# Tuning a minibinder against an NTF2 family protein

The target is a nuclear transport factor 2 family protein from Bacillaceae.

Target sequence: MSNLRVEHAKSWFHDVFGSGDLDRLDEIAIAEVKIETAGRHLVGKQEFIGFLEWYRSTFTDSQWELHDIITGDGKVVIRYTGTSIYAGGWLDLPAREEPVKETGVLIFAYNRDLISKVWCELSDLEVYSDLGGLAHMKNAES

Starting binder: LTPAKRRRIRELKAKLRSVYAQVRVLPRNARMNQGKAPPDEARELRKLIADSDEYYGQIQALKA

The predicted pose of the binder on its target:
Amino acid sequence: MSNLRVEHAKSWFHDVFGSGDLDRLDEIAIAEVKIETAGRHLVGKQEFIGFLEWYRSTFTDSQWELHDIITGDGKVVIRYTGTSIYAGGWLDLPAREEPVKETGVLIFAYNRDLISKVWCELSDLEVYSDLGGLAHMKNAES
Amino acid sequence: LTPAKRRRIRELKAKLRSVYAQVRVLPRNARMNQGKAPPDEARELRKLIADSDEYYGQIQALKA
């Protein structure tokens, strides 16, 4: 088990998303890195950087709690909670002052200890609802 | 609540669940597209949100 692979997965959250550290991104991921969710994908660092810049401007002051870290079959799996301030820019949802919480699972694959692919399962609908998009979703069961 | 009102509330809750299932992927797709949706998806999302507000409002009125 390579501790370096786990270190790179942790840096993905804390350094890349948390600090916007593009030099660290170059150290931990291959140029052709692919990010996938729900059949959609970003291919290569330039597409990812475009997404990262949007994410960081939209979800500011992000803090990441990494819970389960599981290794096996050449992969690292991280279950996490992210907390941030939503500054506007996701669909028509207006900015707000209260923090928003995101949860998810990322699966990291590697080429010679550099991140080559990330599968993402995220709580997008719950975040959208918490921000007022479907504000009644959690209250509809009574 | 009368039995008729309870039945209507169950029907409205089923409609709400259907709206949530239909809308589930739209916010995720927009996140992967820097927060944007194509015009037809944006229109669909607005309609689904309006429907959900209507159904939820009817449920609250029946419970009042």
């Amino acid at each position: 088990m390579s501790n370096l692979r786990v270190e790179h997965a942790k840096s993905w959250f804390h350094d890349v998303f948390g600090s916007g550290d593009l030099d660290r991104l170059d150290e931990i991921a291959i140029a052709e890195v692919k990010i996938e969710t729900a059949g959609r994908h970003l291919v290569g660092k330039q597409e990812f950087i475009g997404f990262l810049e949007w994410y960081r401007s939209t979800f500011t002051d992000s803090q990441w709690e990494l819970h389960d870290i599981i290794t096996g079959d050449g992969k690292v799996v991280i279950r996490y909670t992210g907390t941030s301030i939503y500054a506007g820019g996701w669909l028509d949802l207006p900015a707000r002052e209260e923090p928003v919480k995101e949860t998810g699972v990322l699966i990291f694959a590697y080429n010679r200890d550099l991140i080559s692919k990330v599968w993402c399962e995220l709580s997008d609908l719950e975040v959208y609802s918490d921000l007022g998009g479907l504000a009644h979703m959690k209250n509809a069961e009574s | 609540l009368t039995p008729a009102k309870r039945r209507r509330i169950r029907e409205l809750k089923a409609k709400l669940r259907s709206v949530y299932a239909q809308v589930r992927v739209l916010p995720r797709n927009a996140r992967m597209n820097q927060g944007k949706a194509p015009p037809d998806e944006a229109r669909e999302l607005r309609k689904l949100i309006a429907d959900s507000d209507e159904y939820y409002g009817q449920i609250q009125a029946l419970k009042a």

Every structure and change in binding described here was computed, and none was measured.

## The second helix and the connecting loop

The first round tried A61E, at a site on the binder's second helix with no lasting contact with the target. The predicted binding outlook was neutral. Glutamate found no partner either, so its charge probably had little to act on.

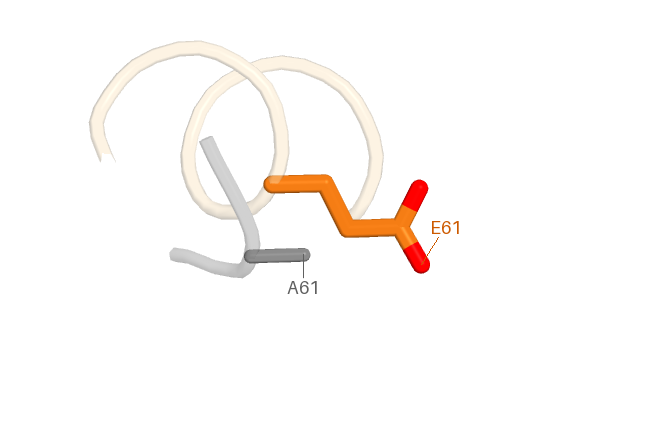
A61E, with no target residue near enough to draw; close-ups show old side chains in gray, new ones in orange and target residues in blue. Only one of the repeated predictions is pictured each time, with dashes for its possible hydrogen bonds; the discussion ignores those that don't recur across predictions.

Next came G35F+Y56T. Gly35, in the binder's loop, shared a backbone-to-backbone hydrogen bond with target Leu91, while Tyr56 lay against target His136, Asn139 and Ala140. The variant was predicted to bind far more loosely than the incumbent, the best design so far. It could not be placed reliably. Crowding the loop or removing the aromatic ring could each have been responsible.

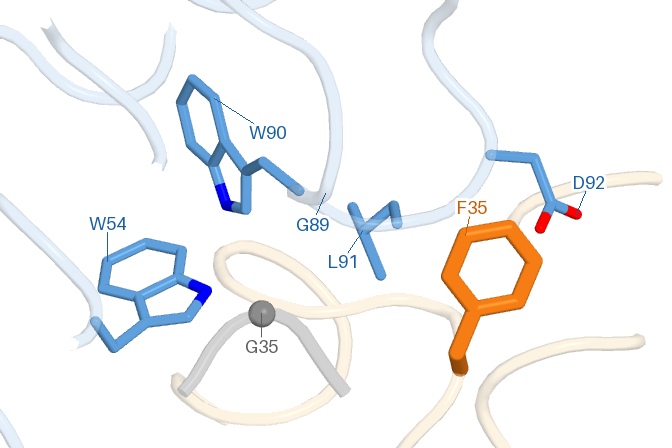
G35F overlaid on the earlier pose, near target Trp54, Trp90 and Leu91.

L45N replaced a second-helix leucine that touched target Leu91. In the model, it looked like a worse binder than the incumbent. Its position on the target became uncertain, perhaps because a polar amide is a poor substitute in a greasy contact between leucines.

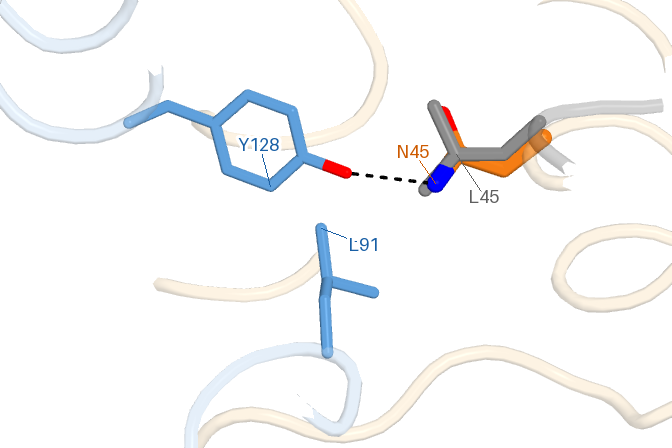
L45N beside target Leu91 and Tyr128.

## The first helix and the loop

R24I+N29Y changed two first-helix residues: Arg24 rested on target Leu125, and Asn29 touched and hydrogen-bonded to target Arg40. The computed outlook was strongly negative. No dependable binding geometry emerged. Both mutations swapped polar side chains for more hydrophobic shapes, and their effects could not be separated.

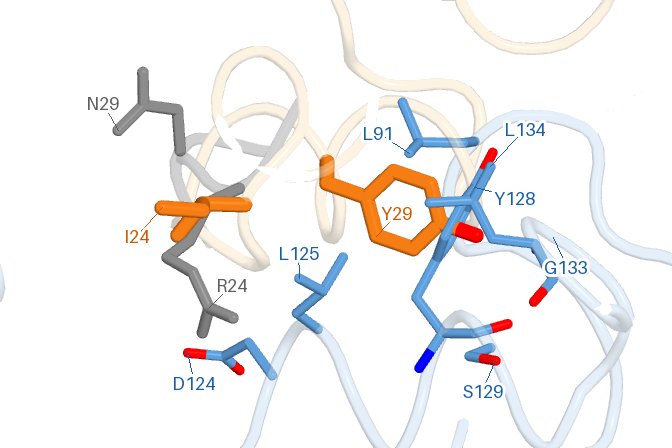
R24I+N29Y overlaid on the earlier pose, with target Asp124, Leu125 and Tyr128 among the residues drawn.

K13M+G35S altered a first-helix lysine that only grazed target Ala140 and Ser142, along with the glycine bonded to target Leu91. Binding was predicted to be looser than the incumbent's, and the pose was unresolved. Glycine can adopt backbone angles that even serine finds costly, though losing the lysine may also have mattered.

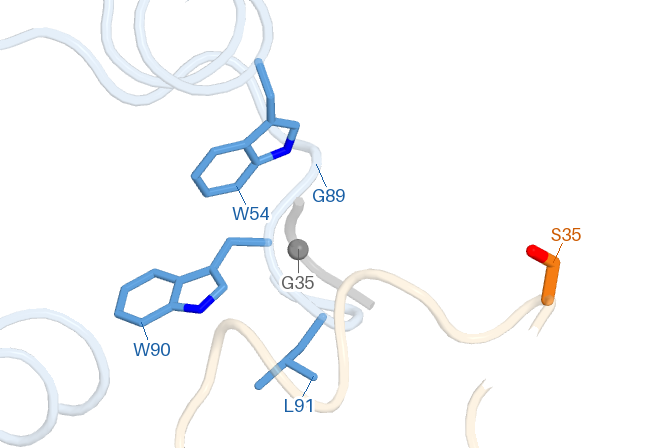
G35S overlaid on the earlier pose, near target Trp54, Gly89, Trp90 and Leu91.

M32Q+G35V paired another change to that glycine with one at Met32, which nestled against target Thr37, Arg40 and Leu42. This looked like a much worse binder in the prediction, with no trustworthy placement. Branched valine could have strained the loop, and glutamine could have weakened methionine's nonpolar contacts.

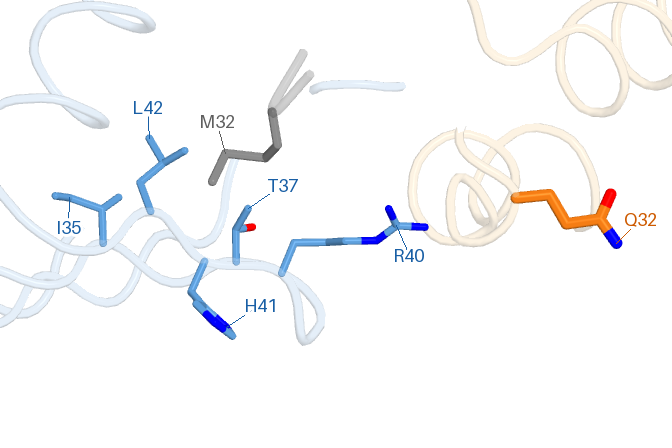
M32Q overlaid on the earlier pose, near target Thr37, Arg40 and Leu42.

## Around the target's C-terminal stretch

S52E lengthened a second-helix serine that just brushed target Leu134. The predicted outlook was strongly positive, and the variant became the incumbent. Glu52 lay against target Leu134 and His136 and hydrogen-bonded to the backbone of His136 and Met137. The extra reach probably let its carboxylate accept bonds from backbone NH groups that serine had left unused.

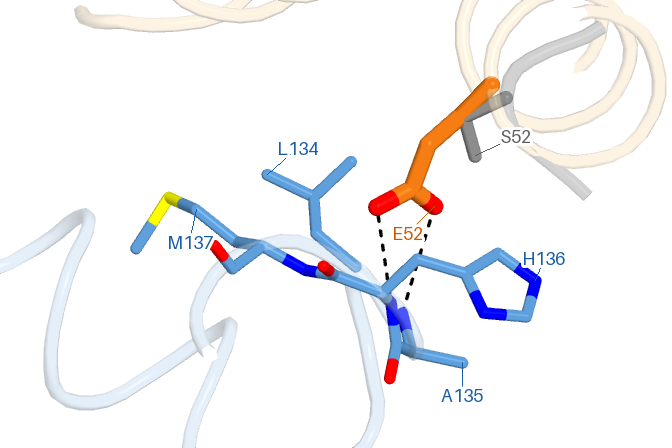
S52E beside target Leu134, Ala135, His136 and Met137.

With Glu52 in place, D53E extended the neighboring aspartate, which hydrogen-bonded to target His136. Modelled binding was on par with the incumbent's, so the mutation was not kept. Glu53 leaned on His136 without the hydrogen bond, apparently a roughly even trade.

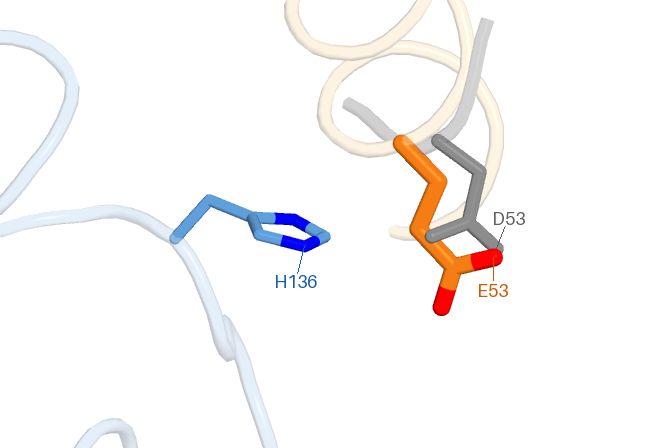
D53E beside target His136.

Q22K changed a first-helix glutamine that had no regular partner on the target. The variant looked neither better nor worse in the model. Lysine also stayed out of contact, suggesting that this position contributed little to recognition.

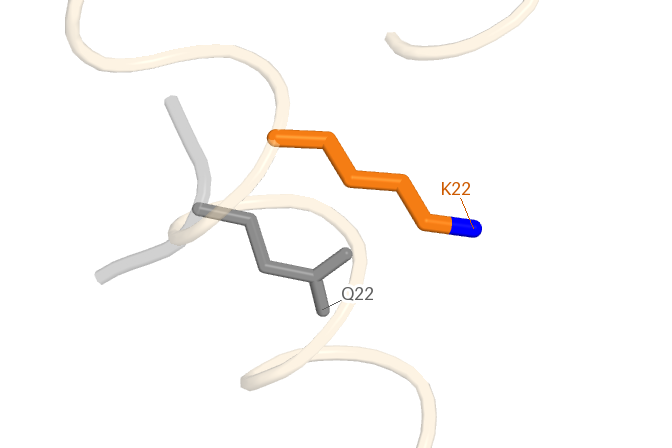
Q22K, with no target residue close enough to show.

K13W replaced the lysine that, in this incumbent, hydrogen-bonded to the backbone of target Ser142. The computed outlook was sharply negative. The binder no longer had a well-defined pose. A flexible, positively charged side chain plausibly suited the end of the target chain better than a rigid, bulky ring.

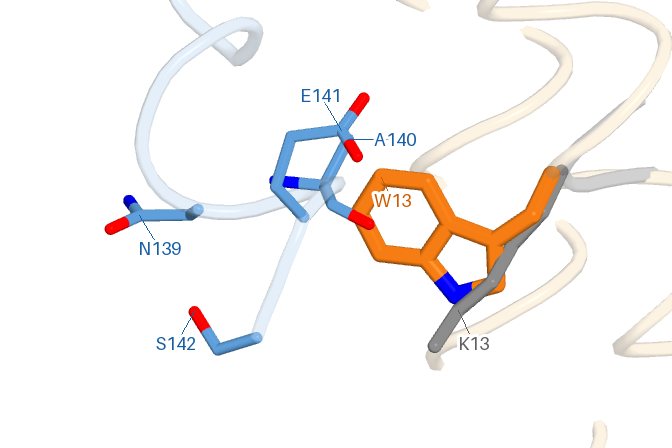
K13W overlaid on the earlier pose, near target Asn139, Ala140, Glu141 and Ser142.

## The Trp54 and Met137 patches

Q34L changed a binder loop residue that touched target Gly50 and Trp54 and hydrogen-bonded to Trp54 through its own backbone. Binding was predicted to be far looser, and the complex could not be modelled with confidence. Leucine has the same backbone groups, so the cause was unclear. Its branched, nonpolar side chain may have fitted less well than a longer one with a polar tip.

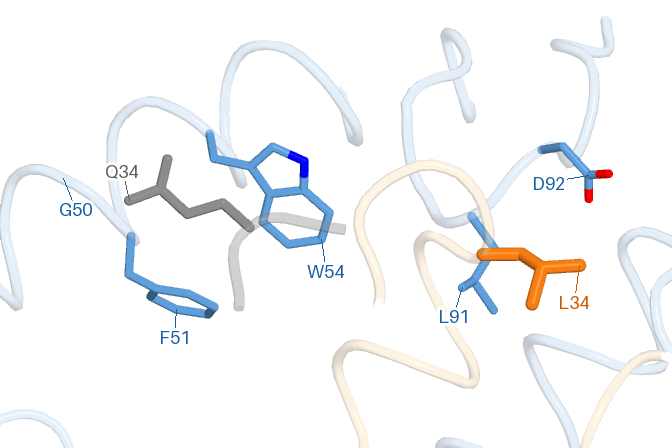
Q34L overlaid on the earlier pose, near target Gly50, Phe51 and Trp54.

Y20K+Q34K changed that glutamine together with first-helix Tyr20, which covered target Leu134 and Met137 and hydrogen-bonded to the Met137 backbone. The variant looked like a far worse binder in the prediction. Its placement was unreliable. Lysine lacks tyrosine's broad face for covering nonpolar residues, but the loop mutation could have contributed too.

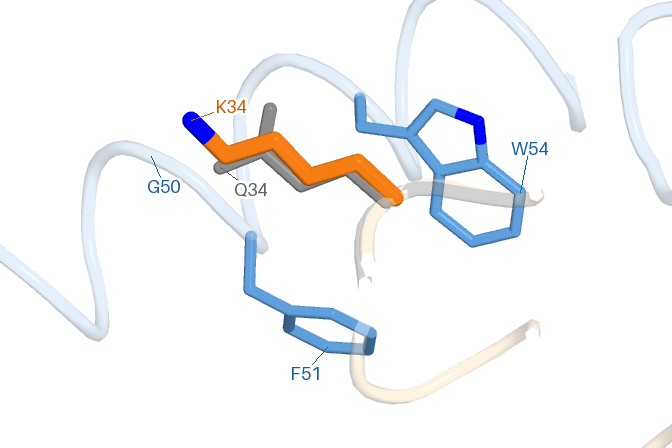
Q34K beside target Gly50, Phe51 and Trp54.

L16V+Y20K combined the same tyrosine replacement with a change at binder Leu16, which only skimmed target Ala140. The predicted outlook was strongly negative, again without a settled pose. The shared Y20K cast suspicion on losing the ring, although valine's weaker preference for helices was another possible cost.

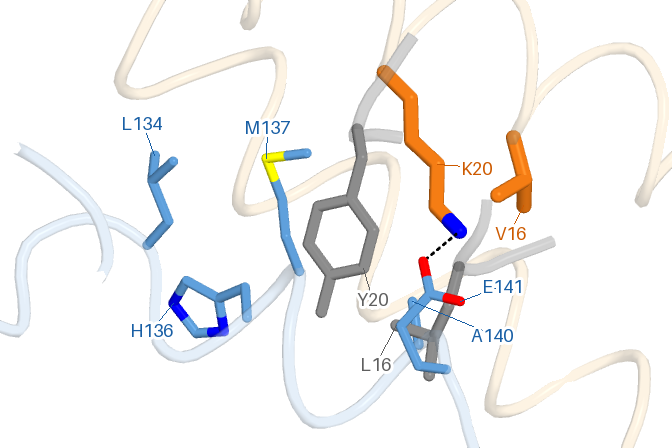
L16V+Y20K near target Leu134, His136, Met137 and Ala140.

## His136 and the Trp90 patch

D53P put proline into the second helix, replacing the aspartate bonded to target His136. Modelled binding was far looser than the incumbent's. Pro53 made no lasting contact. Binder Glu52 lost its bond to the His136 backbone, Lys13 lost its bond to Ser142, and Tyr20 left Leu134. New contacts from binder Val23, Pro27 and Arg31 did not compensate. Since glutamate had been tolerated here even without the hydrogen bond, proline probably acted by distorting the helix.

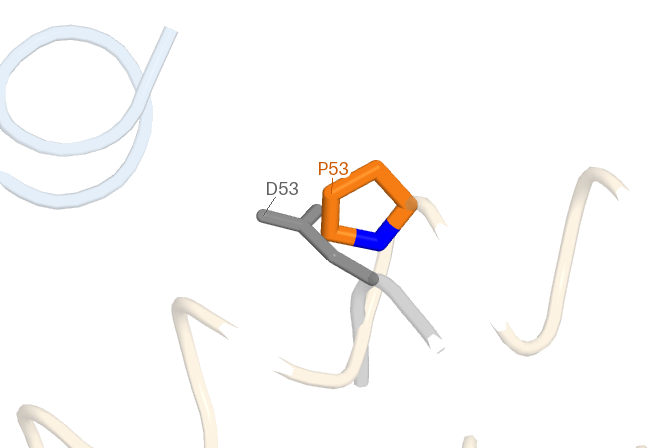
D53P, with the old binder overlaid on the new pose and no target residue near enough to draw.

P27I+D53E revisited the aspartate beside target His136 and changed first-helix Pro27, which touched target Trp90 and Tyr128 and hydrogen-bonded to Trp90 through its backbone. The variant looked like a much better binder in the model and became the incumbent, with both mutations carried forward.

Ile27 kept proline's contacts and also reached target Leu91 and Leu125, while binder Val23 gained contact with Leu125 and Tyr128. Glu53 both touched and hydrogen-bonded to His136. Because D53E alone had been neutral, the gain probably came mainly from isoleucine filling the hydrophobic patch and perhaps regularizing the helix, though the two mutations may have cooperated.

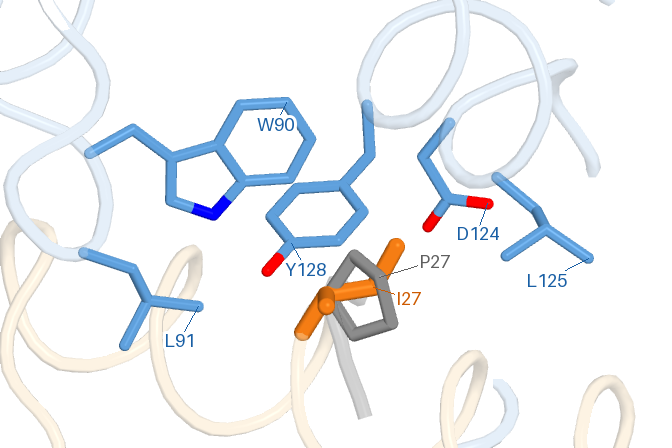
P27I among target Trp90, Leu91, Asp124, Leu125 and Tyr128.

G35Y+Y56F changed the loop glycine bonded to target Leu91 and the tyrosine lying against target His136, Asn139 and Ala140. The computed outlook was strongly negative. Phe56 retained the tyrosine's contacts, and Tyr35 met target Phe51 and Trp54. However, the bond to Leu91 disappeared, as did the backbone bonds from binder Ile27 to Trp90 and from Gln34 to Trp54. The new ring at 35 likely displaced the loop, although neither mutation was tested alone.

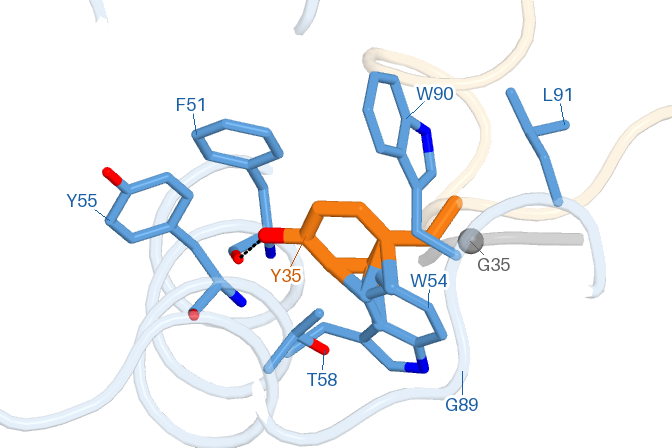
G35Y near target Phe51, Trp54, Tyr55, Trp90 and Leu91.

## Along the first helix

Y20F+R28S removed the hydroxyl from the tyrosine bonded to the backbone of target Met137. It also shortened Arg28, which touched target Ala38, formed salt bridges with Glu121 and Asp124, and hydrogen-bonded to the Leu122 backbone. Binding was predicted to be looser than the incumbent's.

Phe20 still covered target Leu134 and Met137 but lost the hydrogen bond. Ser28 bonded to target Asp124 and the Gly39 backbone, and binder Arg31 gained a salt bridge to Asp124. Meanwhile, Glu52 lost its bond to Met137 and Glu53 its bond to His136. The replacement interactions seemingly fell short of the original polar network, with the blame undivided between the mutations.

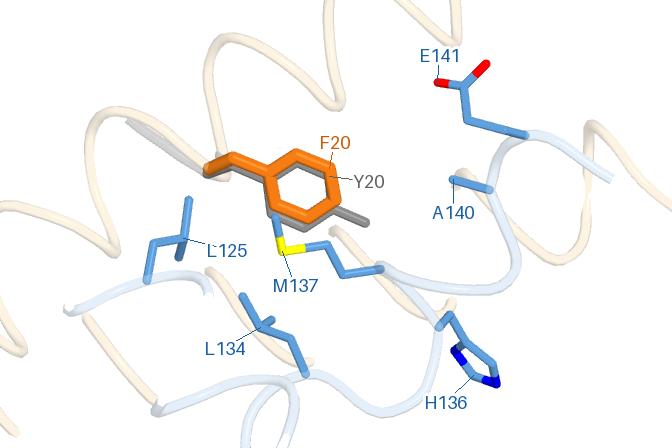
Y20F near target Leu134, His136, Met137 and Ala140.

I27S+Q34K changed the isoleucine set among target Trp90, Leu91, Leu125 and Tyr128, and the glutamine against target Gly50 and Trp54. In the model, this looked like a worse binder than the incumbent. Lys34 preserved glutamine's contacts. Ser27 kept the backbone bond and stayed against Trp90 and Tyr128, but lost both leucines, while binder Arg31 gained a salt bridge to target Asp124. Reduced hydrophobic coverage was the likeliest explanation, though a cost from lysine could not be excluded.

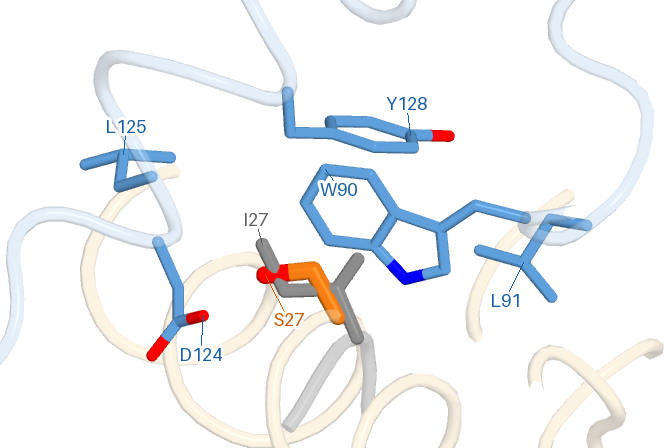
I27S among target Trp90, Leu91, Asp124, Leu125 and Tyr128.

## The whole interface

The best design carried P27I+S52E+D53E. It had a confidently modelled interface and was predicted to bind far better than the starting binder.

Final binder: LTPAKRRRIRELKAKLRSVYAQVRVLIRNARMNQGKAPPDEARELRKLIADEEEYYGQIQALKA

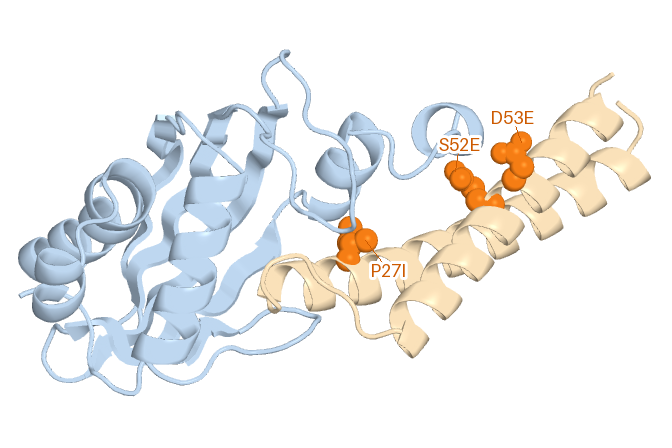
The final complex, with the target in pale blue, the binder in pale orange and the side chains that differ from the start as orange spheres.

For this target, the predictions favor a substantial hydrophobic side chain at binder position 27, where isoleucine, helped by Val23, covered the patch formed by target Trp90, Leu91, Leu125 and Tyr128. They also favor glutamate at 52, long enough to reach the backbone of target His136 and Met137. Beside it, position 53 accepted either aspartate or glutamate.

Around those sites, the predictions support keeping binder Lys13 near target Ser142, Gln34 against Trp54 and a nonpolar Leu45. Evidence from paired mutations, and so less certain, favors Tyr20 on target Leu134 and Met137, Arg28 by the acidic Glu121 and Asp124, and Gly35 for the loop's backbone bond to Leu91. Binder Met32 near target Leu42, Arg31 at Trp54 and Glu102, and the ring at 56 near His136 also carried contacts, though their individual value was not established.

The models argue against proline at 53, tryptophan at 13, leucine at 34 and asparagine at 45, and more tentatively against any side chain at 35 or a small polar one at 27. Adding charge at 22 or 61, away from the target, brought no predicted benefit.